Target, a DUF4157 domain-containing protein from Luteolibacter: MSLMVRLLPLVLPVASGWVAWHERRILRLGVPLSAGEIADAARMGVRHPEKIRLLKTDDITVLNGVWVRTAARWIPSVSPHTVGLSLRYGIYVRSRHWRDRRLIAHECVHTAQYERLGGIRAFLRAYFTECILSGYPGAPLEQEAIMRSSGLQPDQTDPFGWIEG

Starting binder: MIYDLNNKSHKELEYIYSVIFNKEKLLKNKEALEFVKKAIEIGDKNNIDKPFRRKTPGGLEMYIDKEVYLKLKKILFGE

Computed backbone of the complex, before any changes:
């Protein structure tokens, strides 16, 4: 158990590189948040919601690769039911849940955590450590994301405004 | 980092937070009110800088840090 936490410095450079690569991809190919989504992201604590991009993906193998090699059982893995993944300012979203308000707000809390903790490596160190020690969904960072986004309810002001055509 | 639609613990936490952070719903739910009162009592005894966990009805260890503790006090006691 504590051995896996001590080995984490060996995993972090690879995982951080993977996150950075996918963030760059999403920032290049993705779409910005709507005005309503920007307001939600700010409420979730994001300092720079204008930087966030969403990219539609259903490729489970892309979402599942980064942590399998070292601590698979206690670090969260992508399941068939995973519908979103935050990579600092890049957010992958499954097509079936595209622009789902609570999903996007949940992932925006993670973006705020990336900002608060000082970047990709710092966030991944904290997140993986918590998952190793507490399991998913016992990790405090994951419970924070659930907590902050749980107050959102579907409302009539989302998003009949803008649809990407 | 990950949103898993069918995770049972995720769904339970979403429900619990939706109730305990909404004063109207909290005051109408005796079990939620007792949960919050006990959490505040534990936080008072443990110094507010020391996070702790509370077991949910589904057996999950819900994490309560200083921020959550202070938010619960504000909701219940208005300050």
């Amino acid at each position: 158990m504590s051995l896996m936490v001590r080995l984490l410095p060996l995993v972090l450079p690879v995982a951080s590189g993977w996150v950075a690569w996918h963030e760059r991809r999403i920032l290049r190919l993705g779409v910005p948040l709507s005005a309503g989504e920007i307001a939600d992201a700010a409420r979730m604590g994001v300092r720079h919601p204008e930087k966030i991009r969403l990219l539609k993906t259903d490729d489970i193998t892309v979402l599942n690769g980064v942590w399998v090699r070292t601590a698979a059982r206690w670090i969260p893995s992508v399941s068939p039911h995973t519908v979103g993944l935050s990579l600092r300012y890049g957010i992958y979203v499954r097509s079936r849940h595209w622009r789902d308000r609570r999903l996007i707000a949940h992932e925006c809390v993670h973006t705020a955590q990336y900002e608060r903790l000082g970047g990709i490596r710092a966030f991944l160190r904290a997140y993986f450590t918590e998952c190793i020690l507490s399991g998913y969904p016992g990790a405090p960072l994951e419970q924070e994301a659930i907590m902050r986004s749980s107050g959102l309810q579907p409302d009539q002001t989302d998003p009949f405004g803008w649809i990407e055509g | 980092m990950i949103y898993d639609l069918n995770n049972k613990s995720h769904k339970e936490l979403e429900y619990i937070y939706s109730v305990i952070f909404n004063k109207e719903k909290l005051l109408k739910n005796k079990e939620a009110l007792e949960f919050v009162k006990k959490a505040i009592e534990i936080g008072d005894k443990n110094n507010i800088d020391k996070p702790f966990r509370r077991k949910t009805p589904g057996g999950l260890e819900m994490y309560i840090d200083k921020e959550v503790y202070l938010k619960l006090k504000k909701i219940l006691f208005g300050e």

All structures and binding changes below were computed by a prediction model, not measured in the lab.

## Design 1

E61D+M62E+E67K altered strand residues E61, whose backbone hydrogen-bonded to target Q143, and M62, which grazed it, along with helical E67, which formed a salt bridge with target R148. Predicted affinity fell sharply against the reference (the best design so far, initially the starting binder). No reliable complex emerged. K67 may have repelled R148, although that substitution was not tested alone.

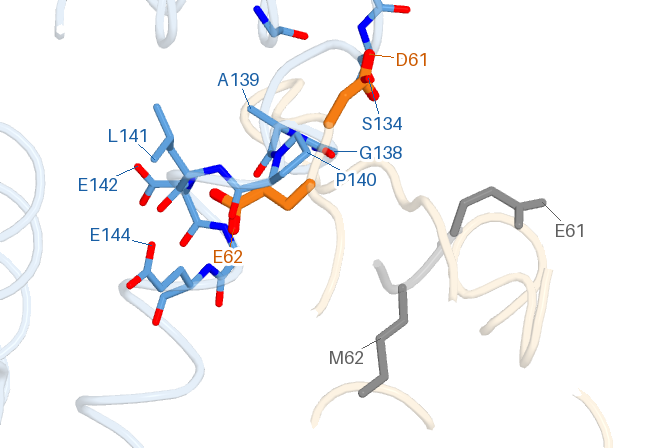
M62E and E61D overlaid on the reference pose near target P140 and Q143, with old side chains gray, new ones orange and target residues blue. Each close-up shows one of several predicted models, with close polar atoms joined by dashes; the text goes by what most predictions agree on, which may be fewer bonds.

## Design 2

N7D changed a loop residue that lightly touched target Y136 and P137. The variant was predicted to bind more avidly and became the reference. D7 only grazed Y136, leaving the gain unexplained locally, but binder I2, Y15 and E31 newly packed against target T82, T157 and W162, respectively.

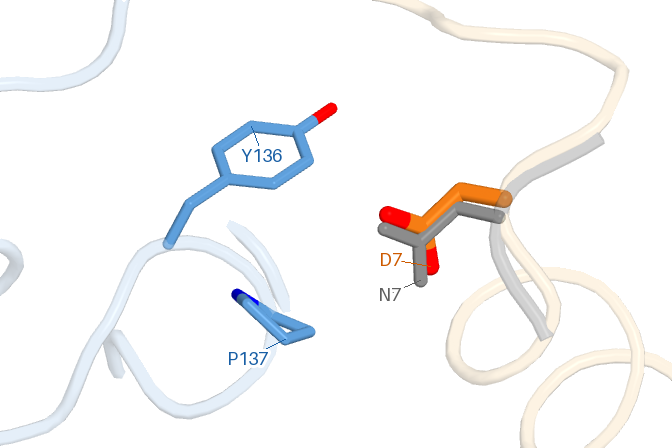
N7D beside target Y136 and P137.

## Design 3

K55E reversed the charge of a strand residue with no stable target contact. Relative to the reference, it lowered predicted affinity and was dropped. E55 also made no stable contact, but binder L60 lost its packing against target P137, suggesting an indirect effect.

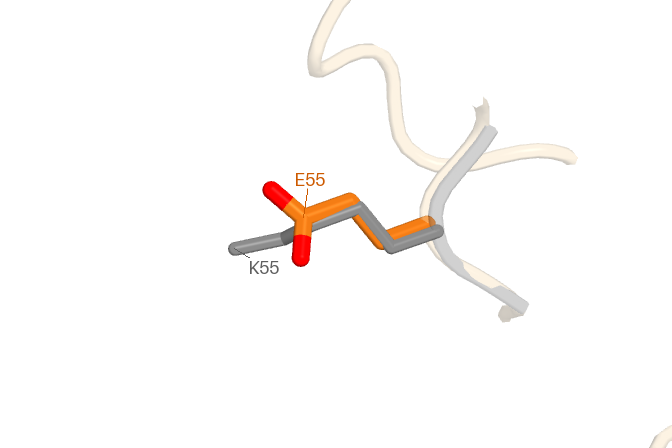
K55E, with no target residue near enough to show.

## Design 4

M1K+K8D+I20T replaced terminal M1, which packed against target L85, F123 and Y127, and two helical residues: K8, without stable contacts, and I20, against target W162. With these substitutions, the design was predicted to be a far inferior binder and was discarded. It could not be placed reliably. A charge in the hydrophobic site around M1 was one plausible cause.

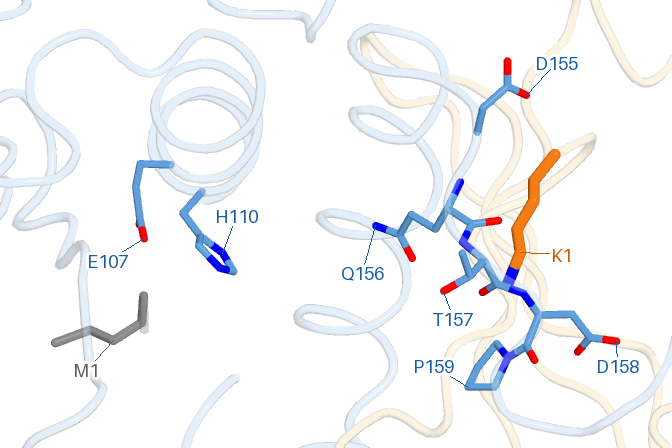
M1K overlaid on the reference pose, with target E107 and H110.

## Design 5

I2Y+Y3S+M62L changed three strand residues. I2 contacted target T82 and Y136, Y3 packed against target V83, L103 and H106, and M62 grazed target Q143. Predicted affinity was lost, and the reference stood. Y2 left Y136 for target V78, T82 and L85. S3 kept the backbone pairing with target V83 and G84 and hydrogen-bonded to H106 and E107, but probably could not replace the ring's packing.

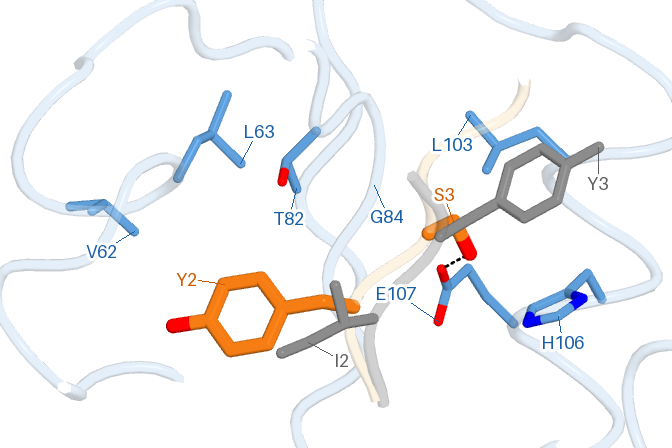
I2Y and Y3S among target T82, L103, H106 and E107.

## Design 6

In D7S+F35H+R53Y, loop D7 had grazed target Y136, helical F35 had packed against target W162, and strand R53 had hydrogen-bonded to target S134 and G138. The variant was expected to bind far less avidly than the reference and was set aside. With no dependable pose, neither the more polar ring at 35 nor the loss of arginine's hydrogen bonds could be singled out.

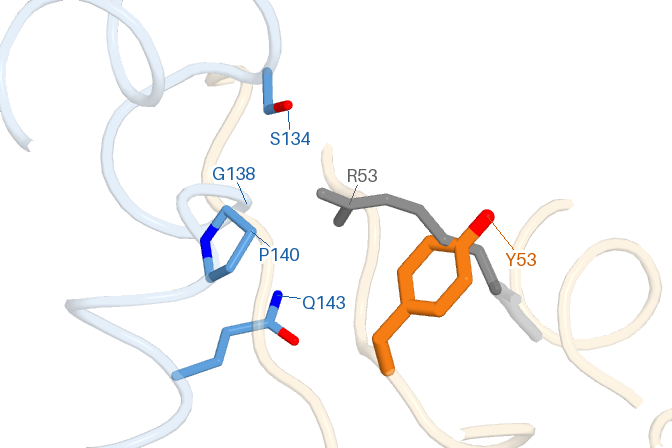
R53Y overlaid on the reference pose near target S134 and G138.

## Design 7

S9N+S18D+Y63I replaced helical S9, against target P137, helical S18, without stable contacts, and strand Y63, which packed against target P140 and bonded through its backbone to Q143. The combination raised predicted affinity and became the reference. N9 retained P137, D18 formed a salt bridge with target R102 and a hydrogen bond to the G151 backbone, and I63 added packing against Q143. Charge pairing and a closer hydrophobic fit may both have contributed.

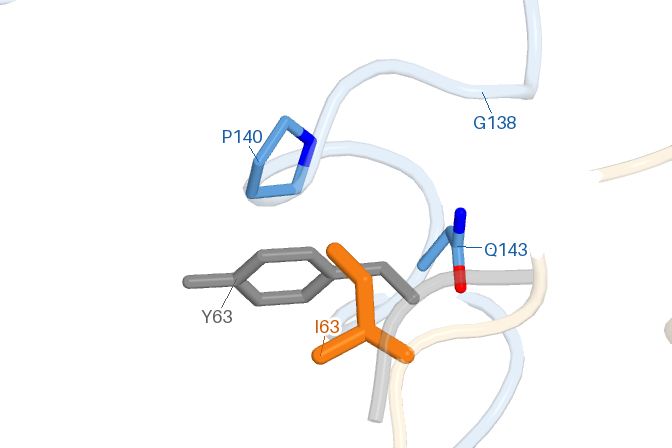
Y63I beside target P140 and Q143.

## Design 8

M1I+L13M+I63Y altered M1, against target L85, F123, L124 and Y127, helical L13, against target Q143 and I146, and I63, against target P140 and Q143. The design was modelled as a much poorer binder and was not kept. I1 packed only against L85 and lost the backbone bond to target S86, while M13 and Y63 both lost packing against Q143. Shorter, branched isoleucine probably lacked methionine's reach.

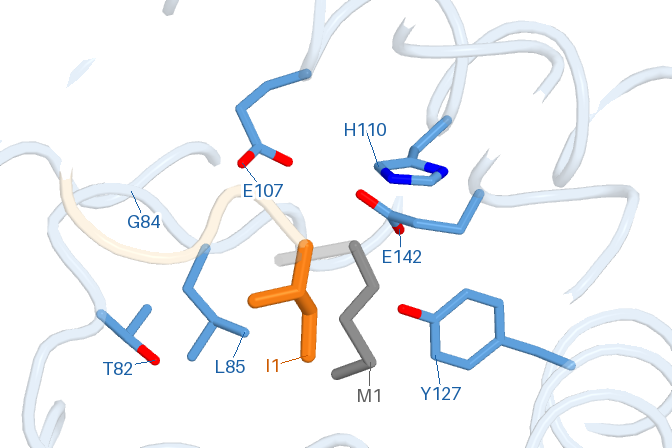
M1I among target L85, H110 and Y127.

## Design 9

A32H+F35M+E61M changed helical A32 and F35, which respectively grazed and packed against target W162, and E61, backbone-bonded to target Q143. Predicted affinity dropped steeply, leaving the reference unchanged. M61 kept its backbone bond, but neither H32 nor M35 held W162, suggesting that the tryptophan had lost a hydrophobic seat.

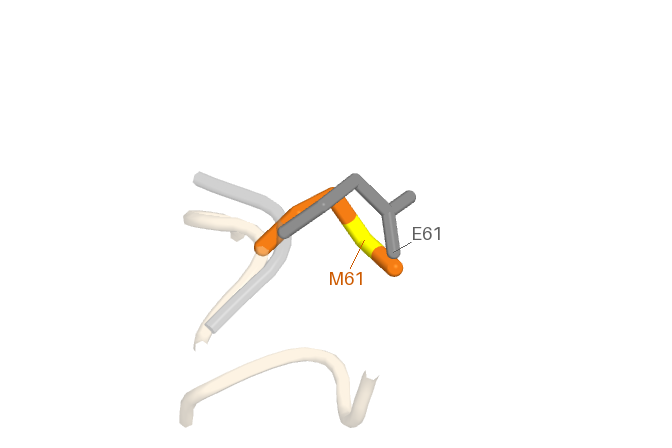
E61M, with no target residue within drawing range.

## Design 10

K8E+H10L+K25Y involved three helical residues. K8 packed against target F160, H10 hydrogen-bonded to target Y136 and packed against P137 and I146, and K25 had no stable contact. The variant was predicted to bind much less avidly than the reference and was dropped. No credible pose was obtained, so the loss of the ring at 10 remained only a possible cause.

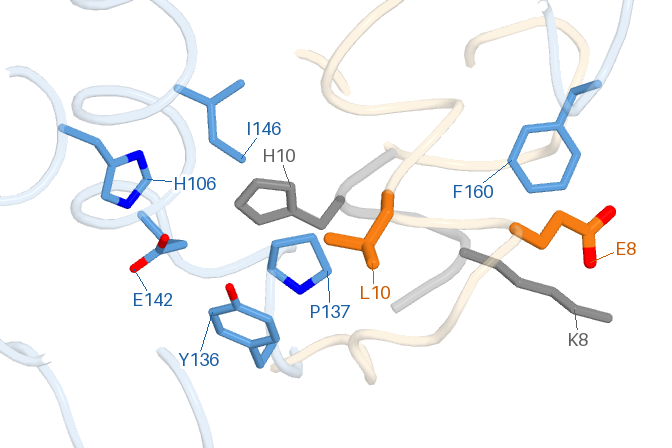
H10L and K8E overlaid on the reference pose near target Y136, I146 and F160.

## Design 11

Y3F+L13Y+E14V replaced Y3, against target V83, G84, L103 and H106, L13, against target Q143 and I146, and helical E14. The last formed a salt bridge with target R102, hydrogen-bonded to Q156 and packed against I146. The substitutions greatly lowered predicted affinity from the reference level and were discarded. F3 preserved its contacts and Y13 gained some, but V14 only grazed R102 and I146, making its short side chain a plausible weakness.

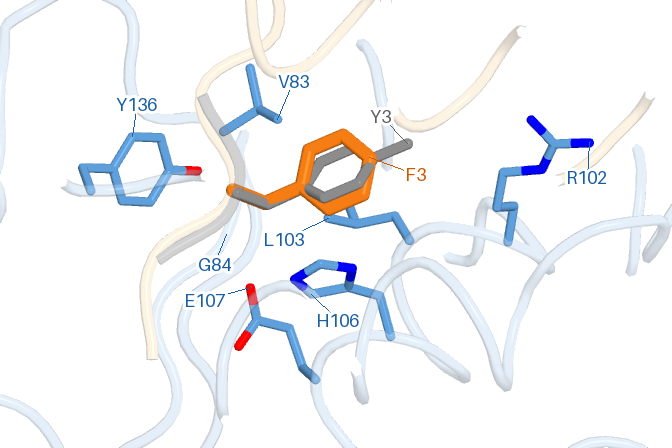
Y3F among target V83, L103 and H106.

## Design 12

Y15D+I20K+E61R altered helical Y15, against target D158 and P159, I20, by then without stable contacts, and E61, backbone-bonded to target Q143. The design was computed to be a far inferior binder, and the reference was retained. Its placement was unreliable. D15 may have sacrificed ring packing while bringing a like charge toward D158.

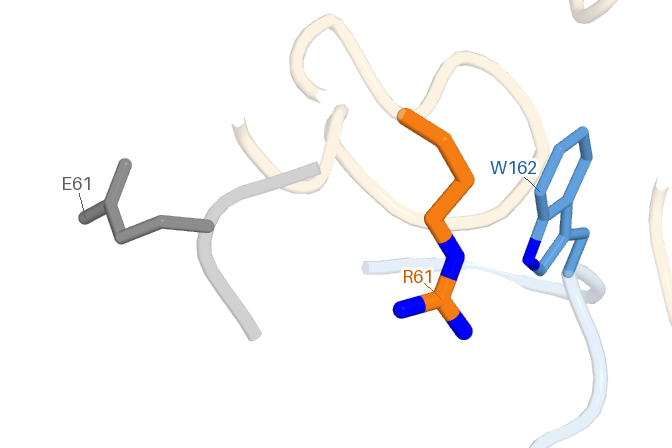
E61R overlaid on the reference pose near target W162.

## Design 13

E14N+G58Q changed E14, which engaged target R102, I146 and Q156, and loop G58, which had no stable contact. Much predicted affinity was lost, and the pair was dropped. N14, like V14, only brushed R102 and I146, again suggesting insufficient reach. Q58 made no stable contact, although removing glycine could have strained the loop.

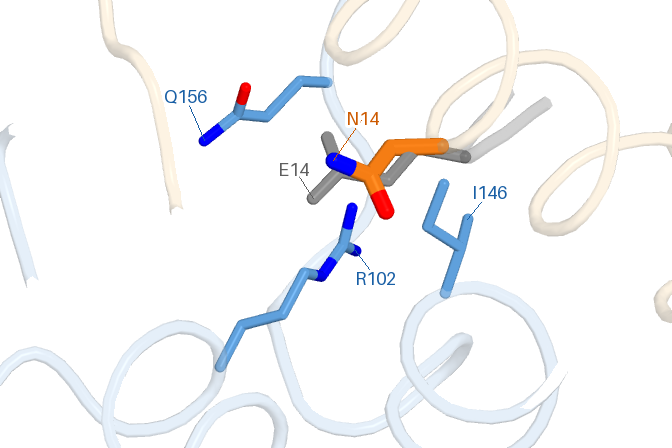
E14N near target R102, I146 and Q156.

## Design 14

L5E+E79Q replaced loop L5, against target V83 and H97, and terminal E79, without stable contacts. The variant was expected to bind more avidly and became the reference. E5 kept V83 and added a salt bridge with target R96, a hydrogen bond to H97 and backbone pairing with H81. Because Q79 stayed unengaged, an acid complementing this basic patch was the likelier explanation.

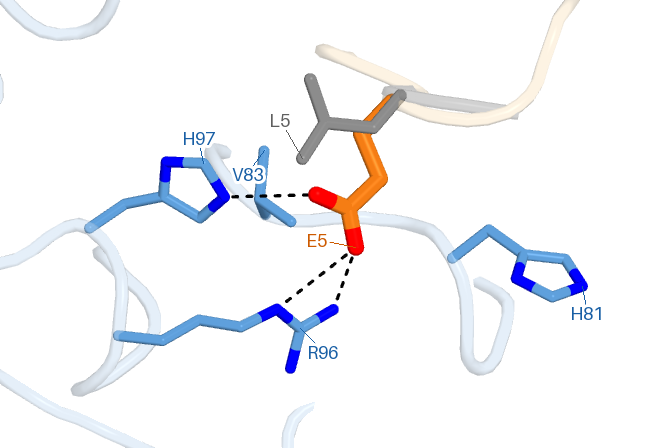
L5E among target H81, V83, R96 and H97.

## Design 15

H10F+E14Q+L72I changed H10, contacting target Y136, P137 and I146, E14, contacting target R102 and I146, and helical L72, without stable contacts. Together they raised predicted affinity above the reference and were kept. F10 lost the hydrogen bond to Y136 but packed against all three former partners and target H106, plausibly filling the site better. Q14 lost the salt bridge yet still packed against I146, suggesting that length mattered more than charge. I72 remained unengaged.

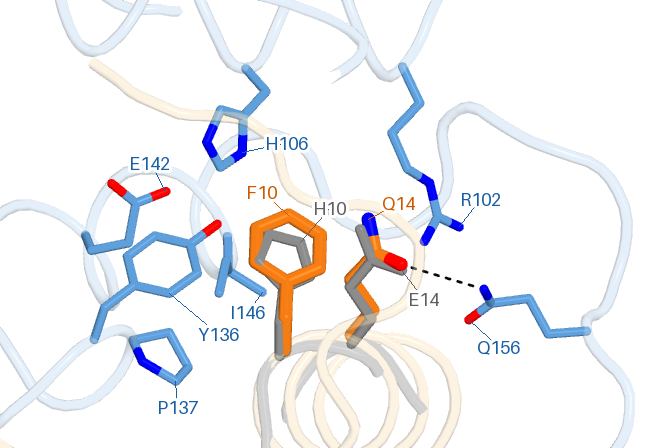
H10F and E14Q among target R102, H106, Y136, P137 and I146.

## Final design

Design 15 was the best overall, with a confidently modelled interface and far higher predicted affinity than the starting binder. It carried L5E+N7D+S9N+H10F+E14Q+S18D+Y63I+L72I+E79Q.

Final binder: MIYDENDKNFKELQYIYDVIFNKEKLLKNKEALEFVKKAIEIGDKNNIDKPFRRKTPGGLEMIIDKEVYLKIKKILFGQ

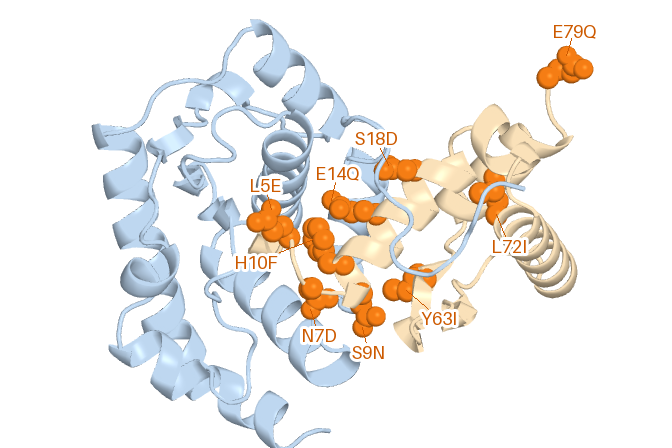
The final complex, with the target pale blue, the binder pale orange and side chains differing from the start as orange spheres.

Most substitutions were tested in groups, so individual preferences remained inferences. The predictions favored a long hydrophobic side chain at binder position 1, reaching target L85, F123, L124 and Y127, and an aromatic residue at 3, on a strand paired with target V83 and G84. Around target I146, they favored an aromatic ring at 10, leucine at 13 and a side chain of glutamine's length at 14. Acids at binder 5, 18 and 67 complemented target R96, R102 and R148, and aspartate was preferred to asparagine at 7. Binder I63 suited target P140 and Q143, while Y15, A32 and F35 cradled target W162.

The predictions disfavored glutamate at binder 55 and designs that charged or shortened position 1, shortened 14, removed the rings at 3, 10 or 15, replaced F35 or reversed the charge at 67.